A minibinder against heat shock protein C from Deinococcus

The binder covered a surface formed largely by the target's N-terminal segment and nearby strands and loops, where prolines and other nonpolar side chains lay beside charged ones. It was a 71-residue minibinder that met this surface with two helices and the loop between them.

Target sequence: MTKWPPFLYREQVYDLSHLDGFTCEYLKPAQDGKPAVTYRVFVHFGHHCFTEKKKPGDDPALEYRHVTNRDYRSFDTLRYELSRQLPALVRDLMGRKCFHTGHGNSFTIEVTSREGEQVEYEVYFKPYKEQGSRQLRLIVESAFPRDADRLENRPRTKPVKFEFLLYNTQMNRPVKVQR

Starting binder: MKTISEFLEEYLKKRSKEYSDKDNDNVMSEESYKEEIEKLRELVEKVEGEKKEYLKKEVDKLEEQIKKRLQ

In silico complex, binder last:
Amino acid sequence: MTKWPPFLYREQVYDLSHLDGFTCEYLKPAQDGKPAVTYRVFVHFGHHCFTEKKKPGDDPALEYRHVTNRDYRSFDTLRYELSRQLPALVRDLMGRKCFHTGHGNSFTIEVTSREGEQVEYEVYFKPYKEQGSRQLRLIVESAFPRDADRLENRPRTKPVKFEFLLYNTQMNRPVKVQR
Amino acid sequence: MKTISEFLEEYLKKRSKEYSDKDNDNVMSEESYKEEIEKLRELVEKVEGEKKEYLKKEVDKLEEQIKKRLQ
């Protein structure tokens, strides 16, 4: 989905258009006698950026049905509000440390508090080439706040540069996990 | 707090501007516009008073604008 229609909850309309897809250009400057390279990437967002797994007792009016279907999720106002920062974070990926999740070609960035000591928000994304067009694409599959009850990010992989992810994706090379 | 009618007026103007912008790469995305138009029509049906018919026409105009852009 590359354009997100608004969501209505109890007479309150939530505009989701900040998560519409967009083309982003990532510049690798000329270096070491090599010319500058610009990667044109179509960025798009999945609905897990603003929904949470449906739980017993959730208000049925929050039910979110994805257009392709049977995903049992509820609209989540906290994820929604945090998602407003996602386009800016994605535009800044060249300046951020990315980490391999250990699964497939999936990566994450961590957003810390202003004090810089606590991870407050995790963003999960996959670079890929679209079939047919061979265009570079980036799907932001999910993004959510970290809380004390979630310990799944304990083992740290070594950071990788986003430009390395783009280069390898363009060359059809998997990026291996480094610990 | 914005009413549904006030939201729709602002939203439809924003979307129309996006689809008029030749440099906006995302305007050519085909798979989502039908879902958006359907949702907008659902919201228009909740509008009370004389603005309802005006907004119905504005959604129809947006749908036509998108279709022409995608040809």

All structures and binding outcomes here were predictions, with no measured affinities behind them. Each mutant was built on the best design so far, called the reference, and its replacements were carried forward only if it improved on that design.

Mutant 1. K14→N + K39→Y + L43→N. In the binder's first helix, K14 formed a salt bridge with target D15 and a hydrogen bond with target S17. In the second, K39 lay against target P5 and P6, and L43 against target P6 and L8. The short version: binding was predicted to be much weaker. No reliable pose emerged. Removing a charge pair while putting a polar amide on a nonpolar patch could have hurt twice.

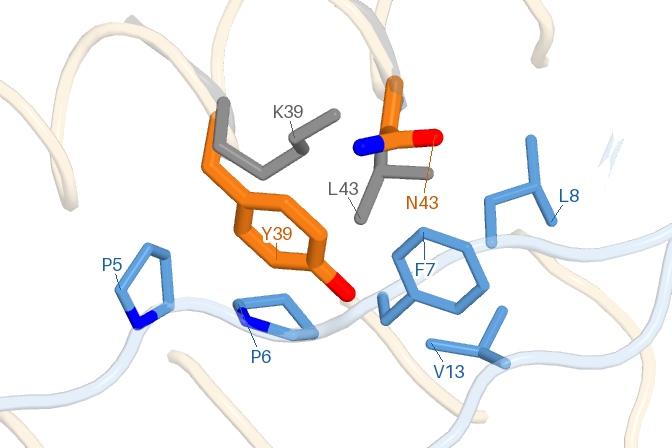
K39→Y + L43→N laid onto the reference pose near target P5, P6 and L8, with old side chains gray, new ones orange and target residues blue. Only one of the repeated predictions is pictured each time, with dashes for its possible hydrogen bonds; the description keeps to bonds found in a majority of the models.

Mutant 2. F7→R. Binder F7, in the first helix, rested on target P6, V13 and D15. With this replacement, recognition of the target was predicted to deteriorate. The arginine kept only target V13, the pose shifted, and binder K14 lost both its partners. A flexible, charged chain was probably a poor substitute for a flat ring on this largely nonpolar spot.

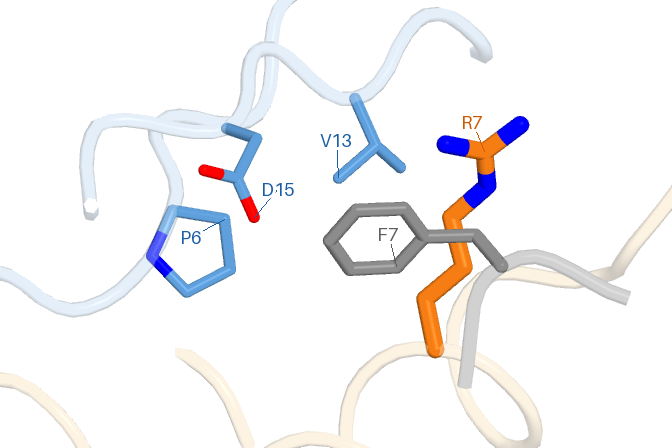
F7→R beside target P6, V13 and D15.

Mutant 3. I4→E + K14→F + E35→R. Binder I4 grazed target L8, E11 and V13, K14 held target D15 and S17, and E35, in the second helix, touched target V67. As I read the prediction, this was a large loss for binding. The binder could not be placed with confidence. Phenylalanine could not form a salt bridge, though the other replacements may have shared the blame.

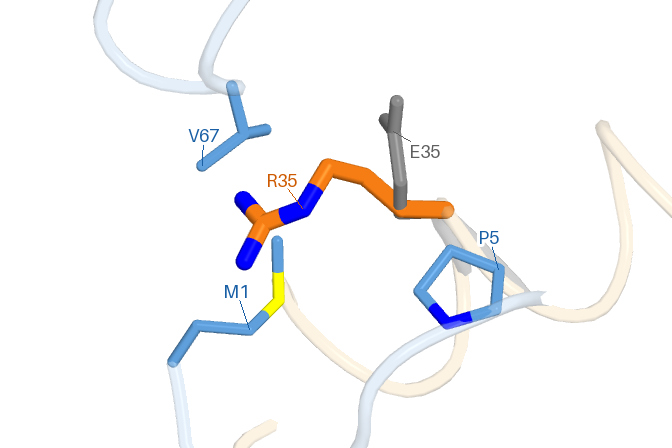
E35→R laid onto the reference pose near target M1, P5 and V67.

Mutant 4. R15→H + S29→V + L40→T. Binder R15 paired with target D20 while sitting near the like-charged target K3. The loop residue S29 brushed target T2, and L40 leaned on target P6. When these were tried, modelled binding dropped steeply. With no dependable pose, the cause stayed open; a weakened charge pair and reduced nonpolar cover were both candidates.

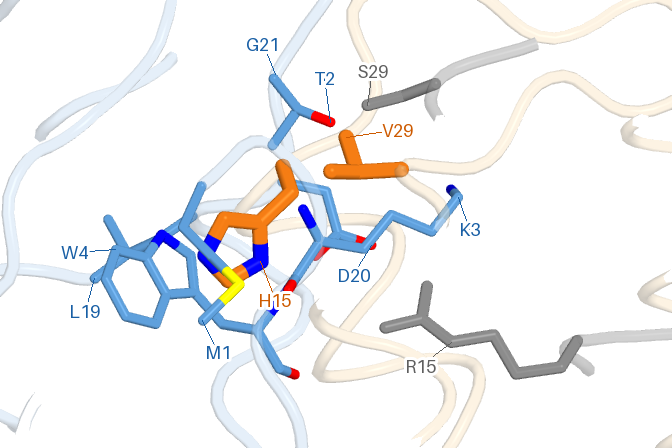
R15→H + S29→V laid onto the reference pose near target T2, K3 and D20.

Mutant 5. F7→I + K14→E + E36→I. Binder F7 covered target P6, V13 and D15, K14 bonded to target D15 and S17, and E36 lay against target P5. Once changed, the binder was expected to grip far more loosely than the reference. Its position became uncertain. Glutamate at 14 would have faced target D15 with the same charge, plausibly turning attraction into repulsion.

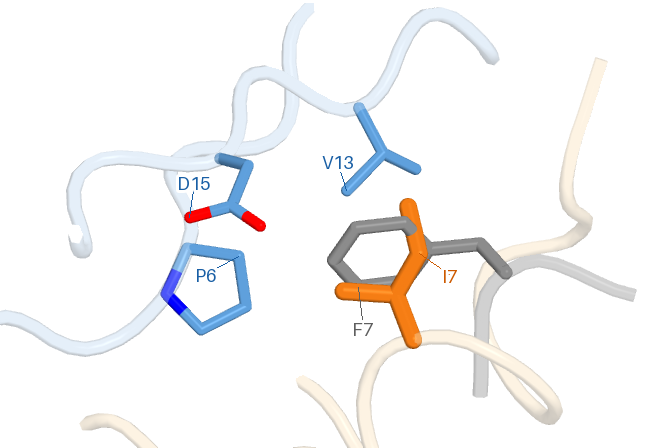
F7→I beside target P6, V13 and D15.

Mutant 6. E35→Y. The binder's glutamate had rested against target V67 alone. The predicted outcome: tighter than the reference. The tyrosine reached target M1, W4, P5 and V67, and hydrogen-bonded to target Y64 and the backbone of R65. A large, uncharged side chain apparently filled a mostly nonpolar site that glutamate had underused. This mutant became the reference.

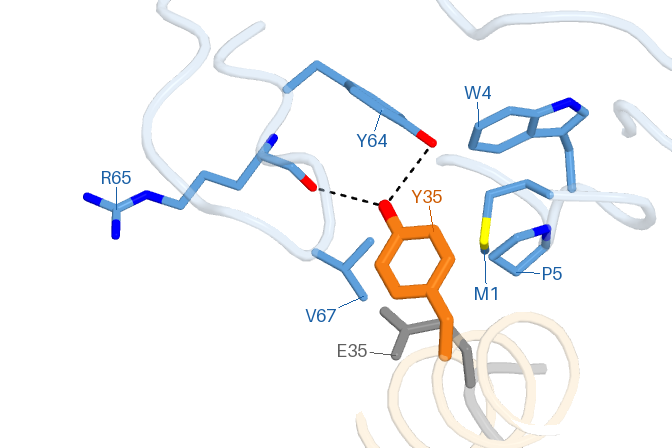
E35→Y among target M1, W4, P5, Y64, R65 and V67.

Mutant 7. F7→M + N26→F + V27→Y. Binder F7 sat on target P6, V13 and D15. In the loop, N26 hydrogen-bonded to the backbone of target G21, and V27 touched target F42. In brief, computed binding was much worse. The tyrosine added bonds to target T2 and Q135, but the phenylalanine found no lasting partner and the methionine missed target D15. Binder L40 and L43 also left target P6, so the new contacts seemingly failed to repay those lost.

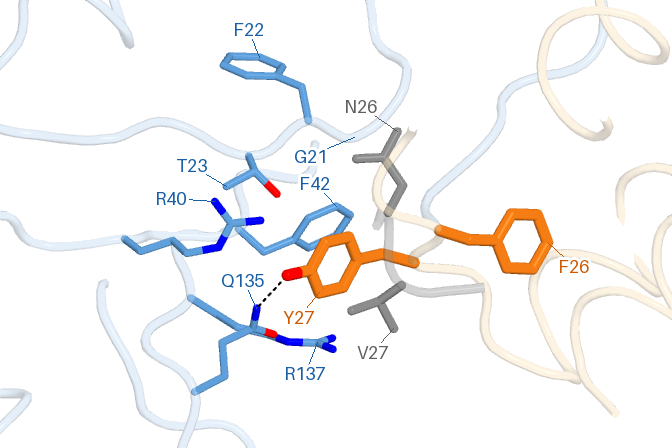
V27→Y + N26→F near target G21, F42 and Q135.

Mutant 8. F7→R. The binder's ring on target P6, V13 and D15 was exchanged for arginine again, now with Y35 present. Recognition was predicted to deteriorate sharply. Once more the arginine retained only target V13. Tested alone in two backgrounds, this replacement suggested that covering target P6 mattered more than offering target D15 another positive charge.

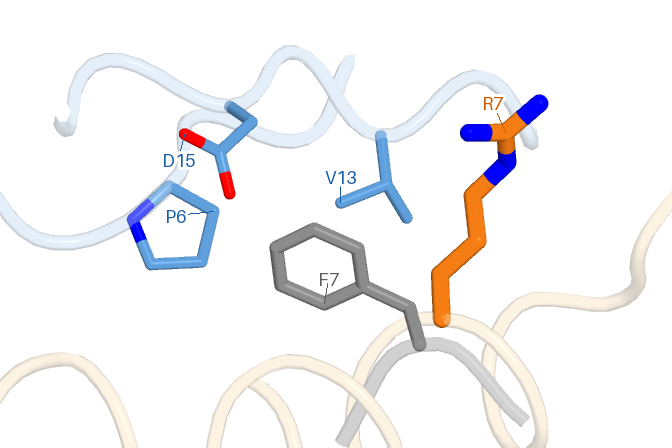
F7→R near target P6, V13 and D15.

Mutant 9. E31→R. Binder E31, early in the second helix, touched target M1. To my eye, the prediction made this a non-event for binding. The arginine lay against target V67 instead, and binder Y35 lost target W4 and Y64, while binder R15 gained a bond to the backbone of target W4. Gains and losses may have cancelled, and position 31 seemed to accept either charge.

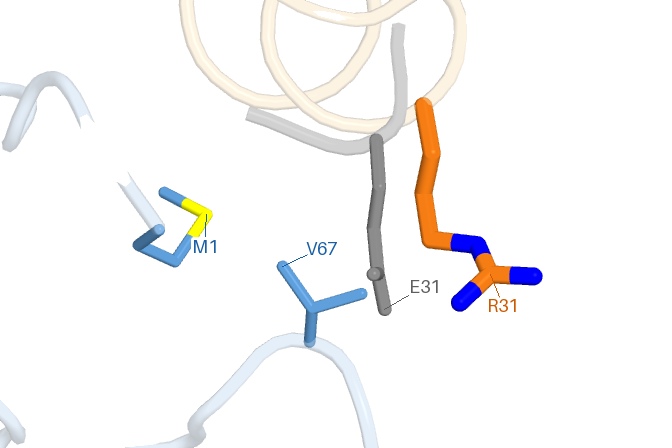
E31→R beside target M1 and V67.

Mutant 10. S32→G + Y35→E + L40→E. Binder S32 touched target M1 and bonded to the backbone of target T2, Y35 filled the site between target M1, P5 and V67, and L40 met target P6. On testing, computed binding fell a long way. Glycine lost the hydrogen bond, E35 kept only target M1 and V67, and E40 met target P5. The pose moved, and binder K14 lost its partners. Two acids were probably ill suited to this nonpolar stretch.

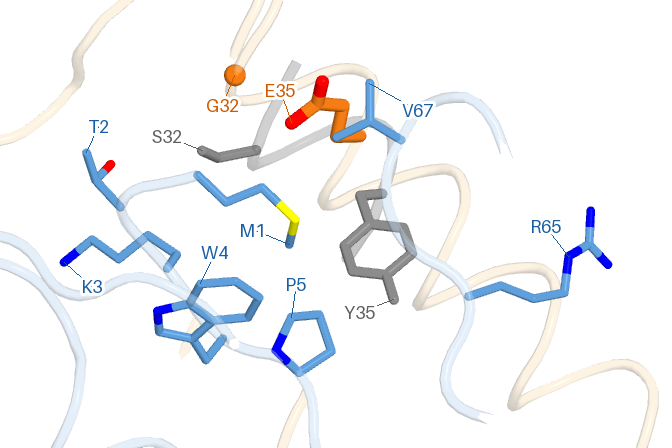
Y35→E + S32→G near target M1, T2, P5 and V67.

Mutant 11. K14→Y + E18→R. Binder K14 paired with target D15 and bonded to target S17, while E18 paired with target K3 close to the acidic target D20. With both replaced, the expected grip was far looser than that of the reference. No trustworthy pose was found. Arginine might have suited target D20, but the two replacements removed both original charge pairs, a likely cost.

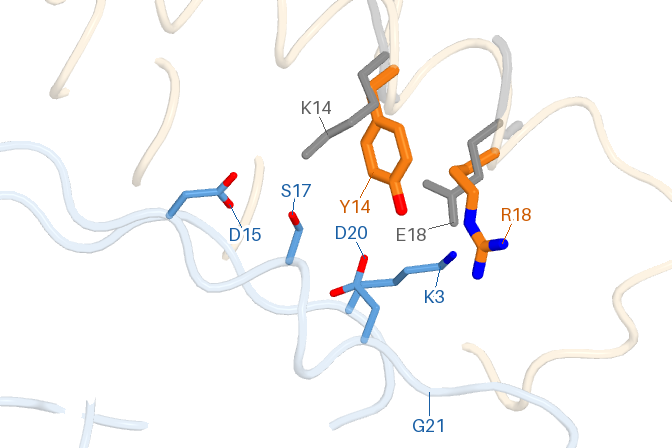
E18→R + K14→Y laid onto the reference pose near target K3, D15, S17 and D20.

Mutant 12. F7→W + K14→S + Y33→W. Binder F7 covered target P6, V13 and D15, K14 engaged target D15 and S17, and Y33 leaned on target K3. The modelled outcome: far looser than the reference. The binder's placement was unresolved. Serine lacked the reach and charge of lysine, though either bulky tryptophan could also have interfered.

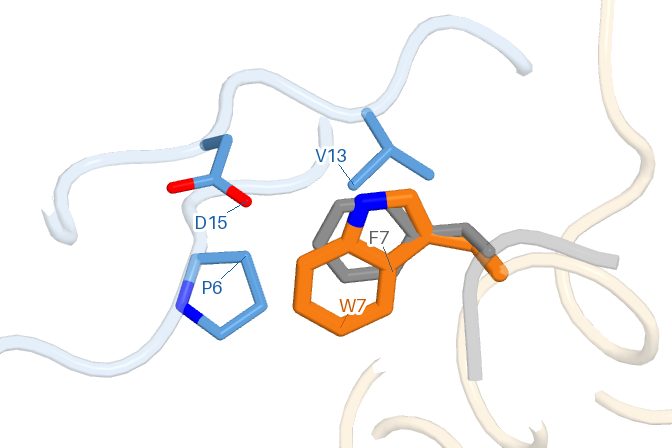
F7→W beside target P6, V13 and D15.

Mutant 13. R15→K + L40→F. Binder R15 paired with target D20 near target K3, and L40 rested on target P6. The short version: much poorer predicted binding. Lysine preserved the salt bridge, whereas phenylalanine only skimmed target P5 and P6, and binder Y35 lost its bond to the backbone of target R65. A poorly fitting ring was plausible, but these modest changes did not explain so large a drop.

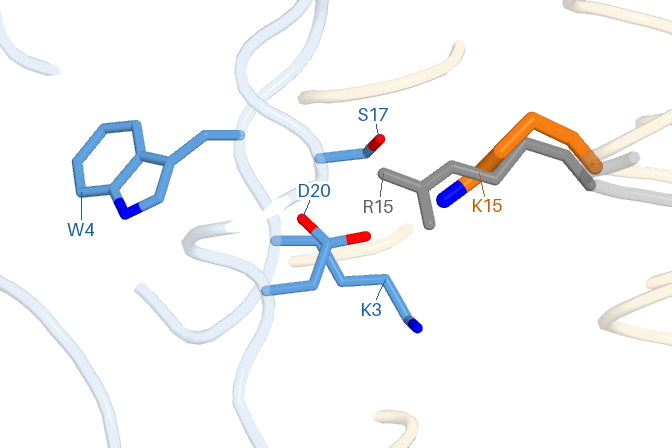
R15→K near target K3, W4, S17 and D20.

Mutant 14. R15→I + E36→N. Binder R15 lay between attraction to target D20 and repulsion from target K3, and E36 touched target P5. With these replacements, recognition was predicted to improve. Isoleucine made no persistent contact. Asparagine kept target P5 and hydrogen-bonded to the backbone of target K3, while binder N26 gained bonds to target T2. A neutral side chain may have suited position 36, although neither replacement was isolated. Both entered the new reference.

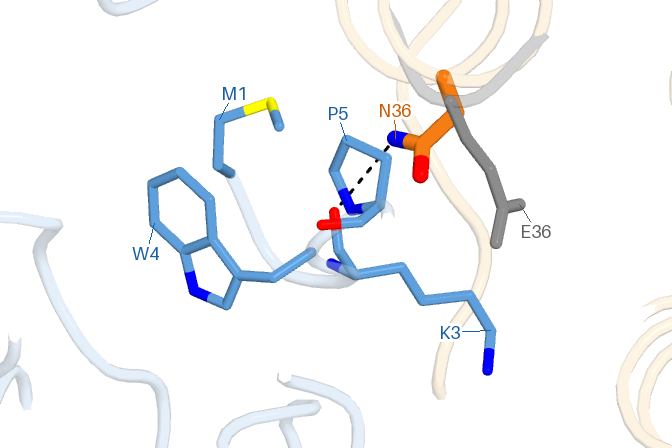
E36→N beside target M1, K3, W4 and P5.

Mutant 15. N36→W. Binder N36 touched target K3 and P5 and bonded to the backbone of the former. As I saw it, predicted binding was essentially unchanged. Tryptophan lost the hydrogen bond but still lay against both residues. Either the bond contributed little or the broader ring made up for it.

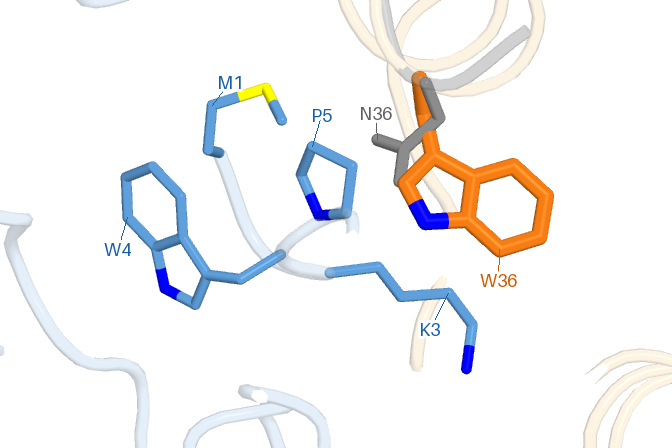
N36→W beside target M1, K3, W4 and P5.

Mutant 16. M28→W + K46→V. Binder M28, in the loop, touched target K3, and K46, in the second helix, touched target L8. When the pair was tried, modelled binding dropped. Both new residues kept those partners, but binder K14 switched from target D15 to D20, and binder I4 moved from target L8 to V13. The cost may therefore have been indirect.

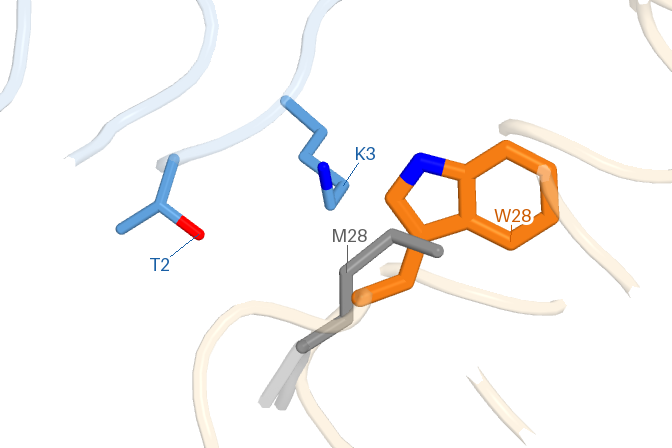
M28→W beside target T2 and K3.

Mutant 17. I15→R + S20→A + Y35→M. Binder I15 and S20, in the first helix, had no lasting target contacts. Y35 touched target M1, P5 and V67 and bonded to the backbone of target R65. Once altered, the binder was expected to grip more tightly than the reference. Arginine restored the salt bridge to target D20, alanine remained out of contact, and methionine settled against target M1, P5 and H66. Binder E31 gained a bond to target H66. The charge pair and a flexible nonpolar chain could each have helped. All three replacements were kept.

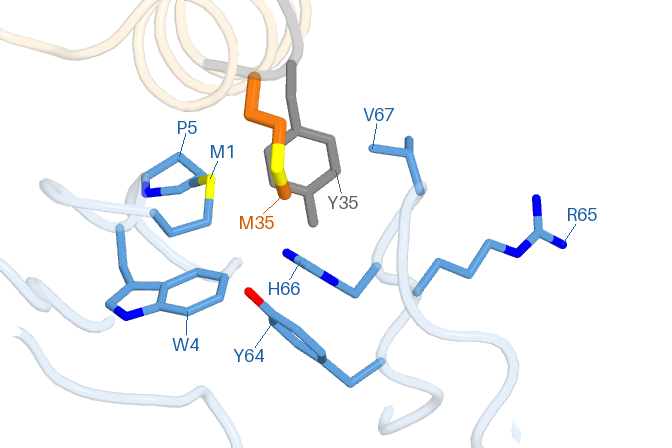
Y35→M among target M1, P5, H66 and V67.

Mutant 18. Y11→L + R15→Q + L43→V. Binder Y11 lay on target P6 and D15, R15 paired with target D20, and L43 covered target L8 and V13. The computed outcome: far looser than the reference. No convincing pose remained. Shrinking two packing residues while removing a charge probably left too little to seat the helices.

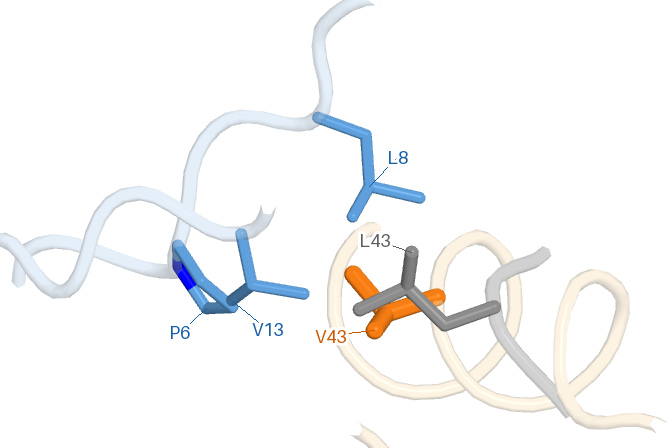
L43→V laid onto the reference pose near target P6, L8 and V13.

Mutant 17 was the best design overall, with a confidently modelled interface and far better predicted binding than the start. Its net replacements were S20→A + E35→M + E36→N.

Final binder: MKTISEFLEEYLKKRSKEYADKDNDNVMSEESYKMNIEKLRELVEKVEGEKKEYLKKEVDKLEEQIKKRLQ

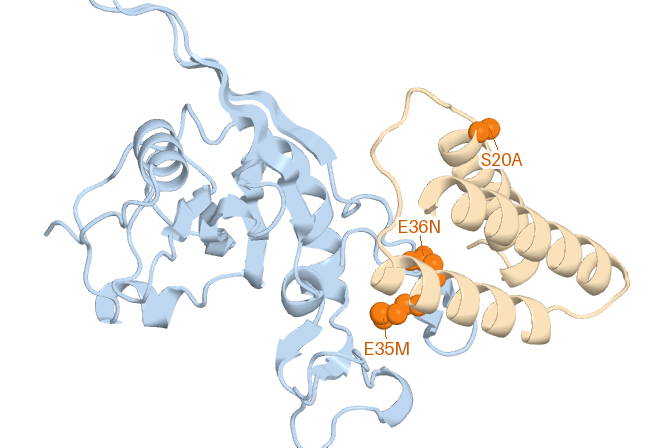
The whole final complex, with the target pale blue, the binder pale orange and side chains that differ from the start as orange spheres.

The predictions favored nonpolar cover for target P5, P6, L8 and V13, supplied by binder F7, Y11, L43 and the long side chain of K39. Near target M1 and P5, they favored a sizeable uncharged residue at binder position 35: tyrosine helped on its own, and methionine served in the best design. Neutral asparagine or tryptophan suited binder position 36, and position 31 tolerated either charge.

On the polar side, they favored binder K14 against target D15 and S17, with binder E18 facing target K3 and binder N26 and S32 bonding to the target's backbone. Binder R15 paired usefully with target D20 but appeared dispensable. The clearest thing to avoid was arginine at binder position 7. Every mutant that replaced binder K14, L40 or L43 also fared far worse in the predictions, although always with other replacements present, so those residues were best left alone.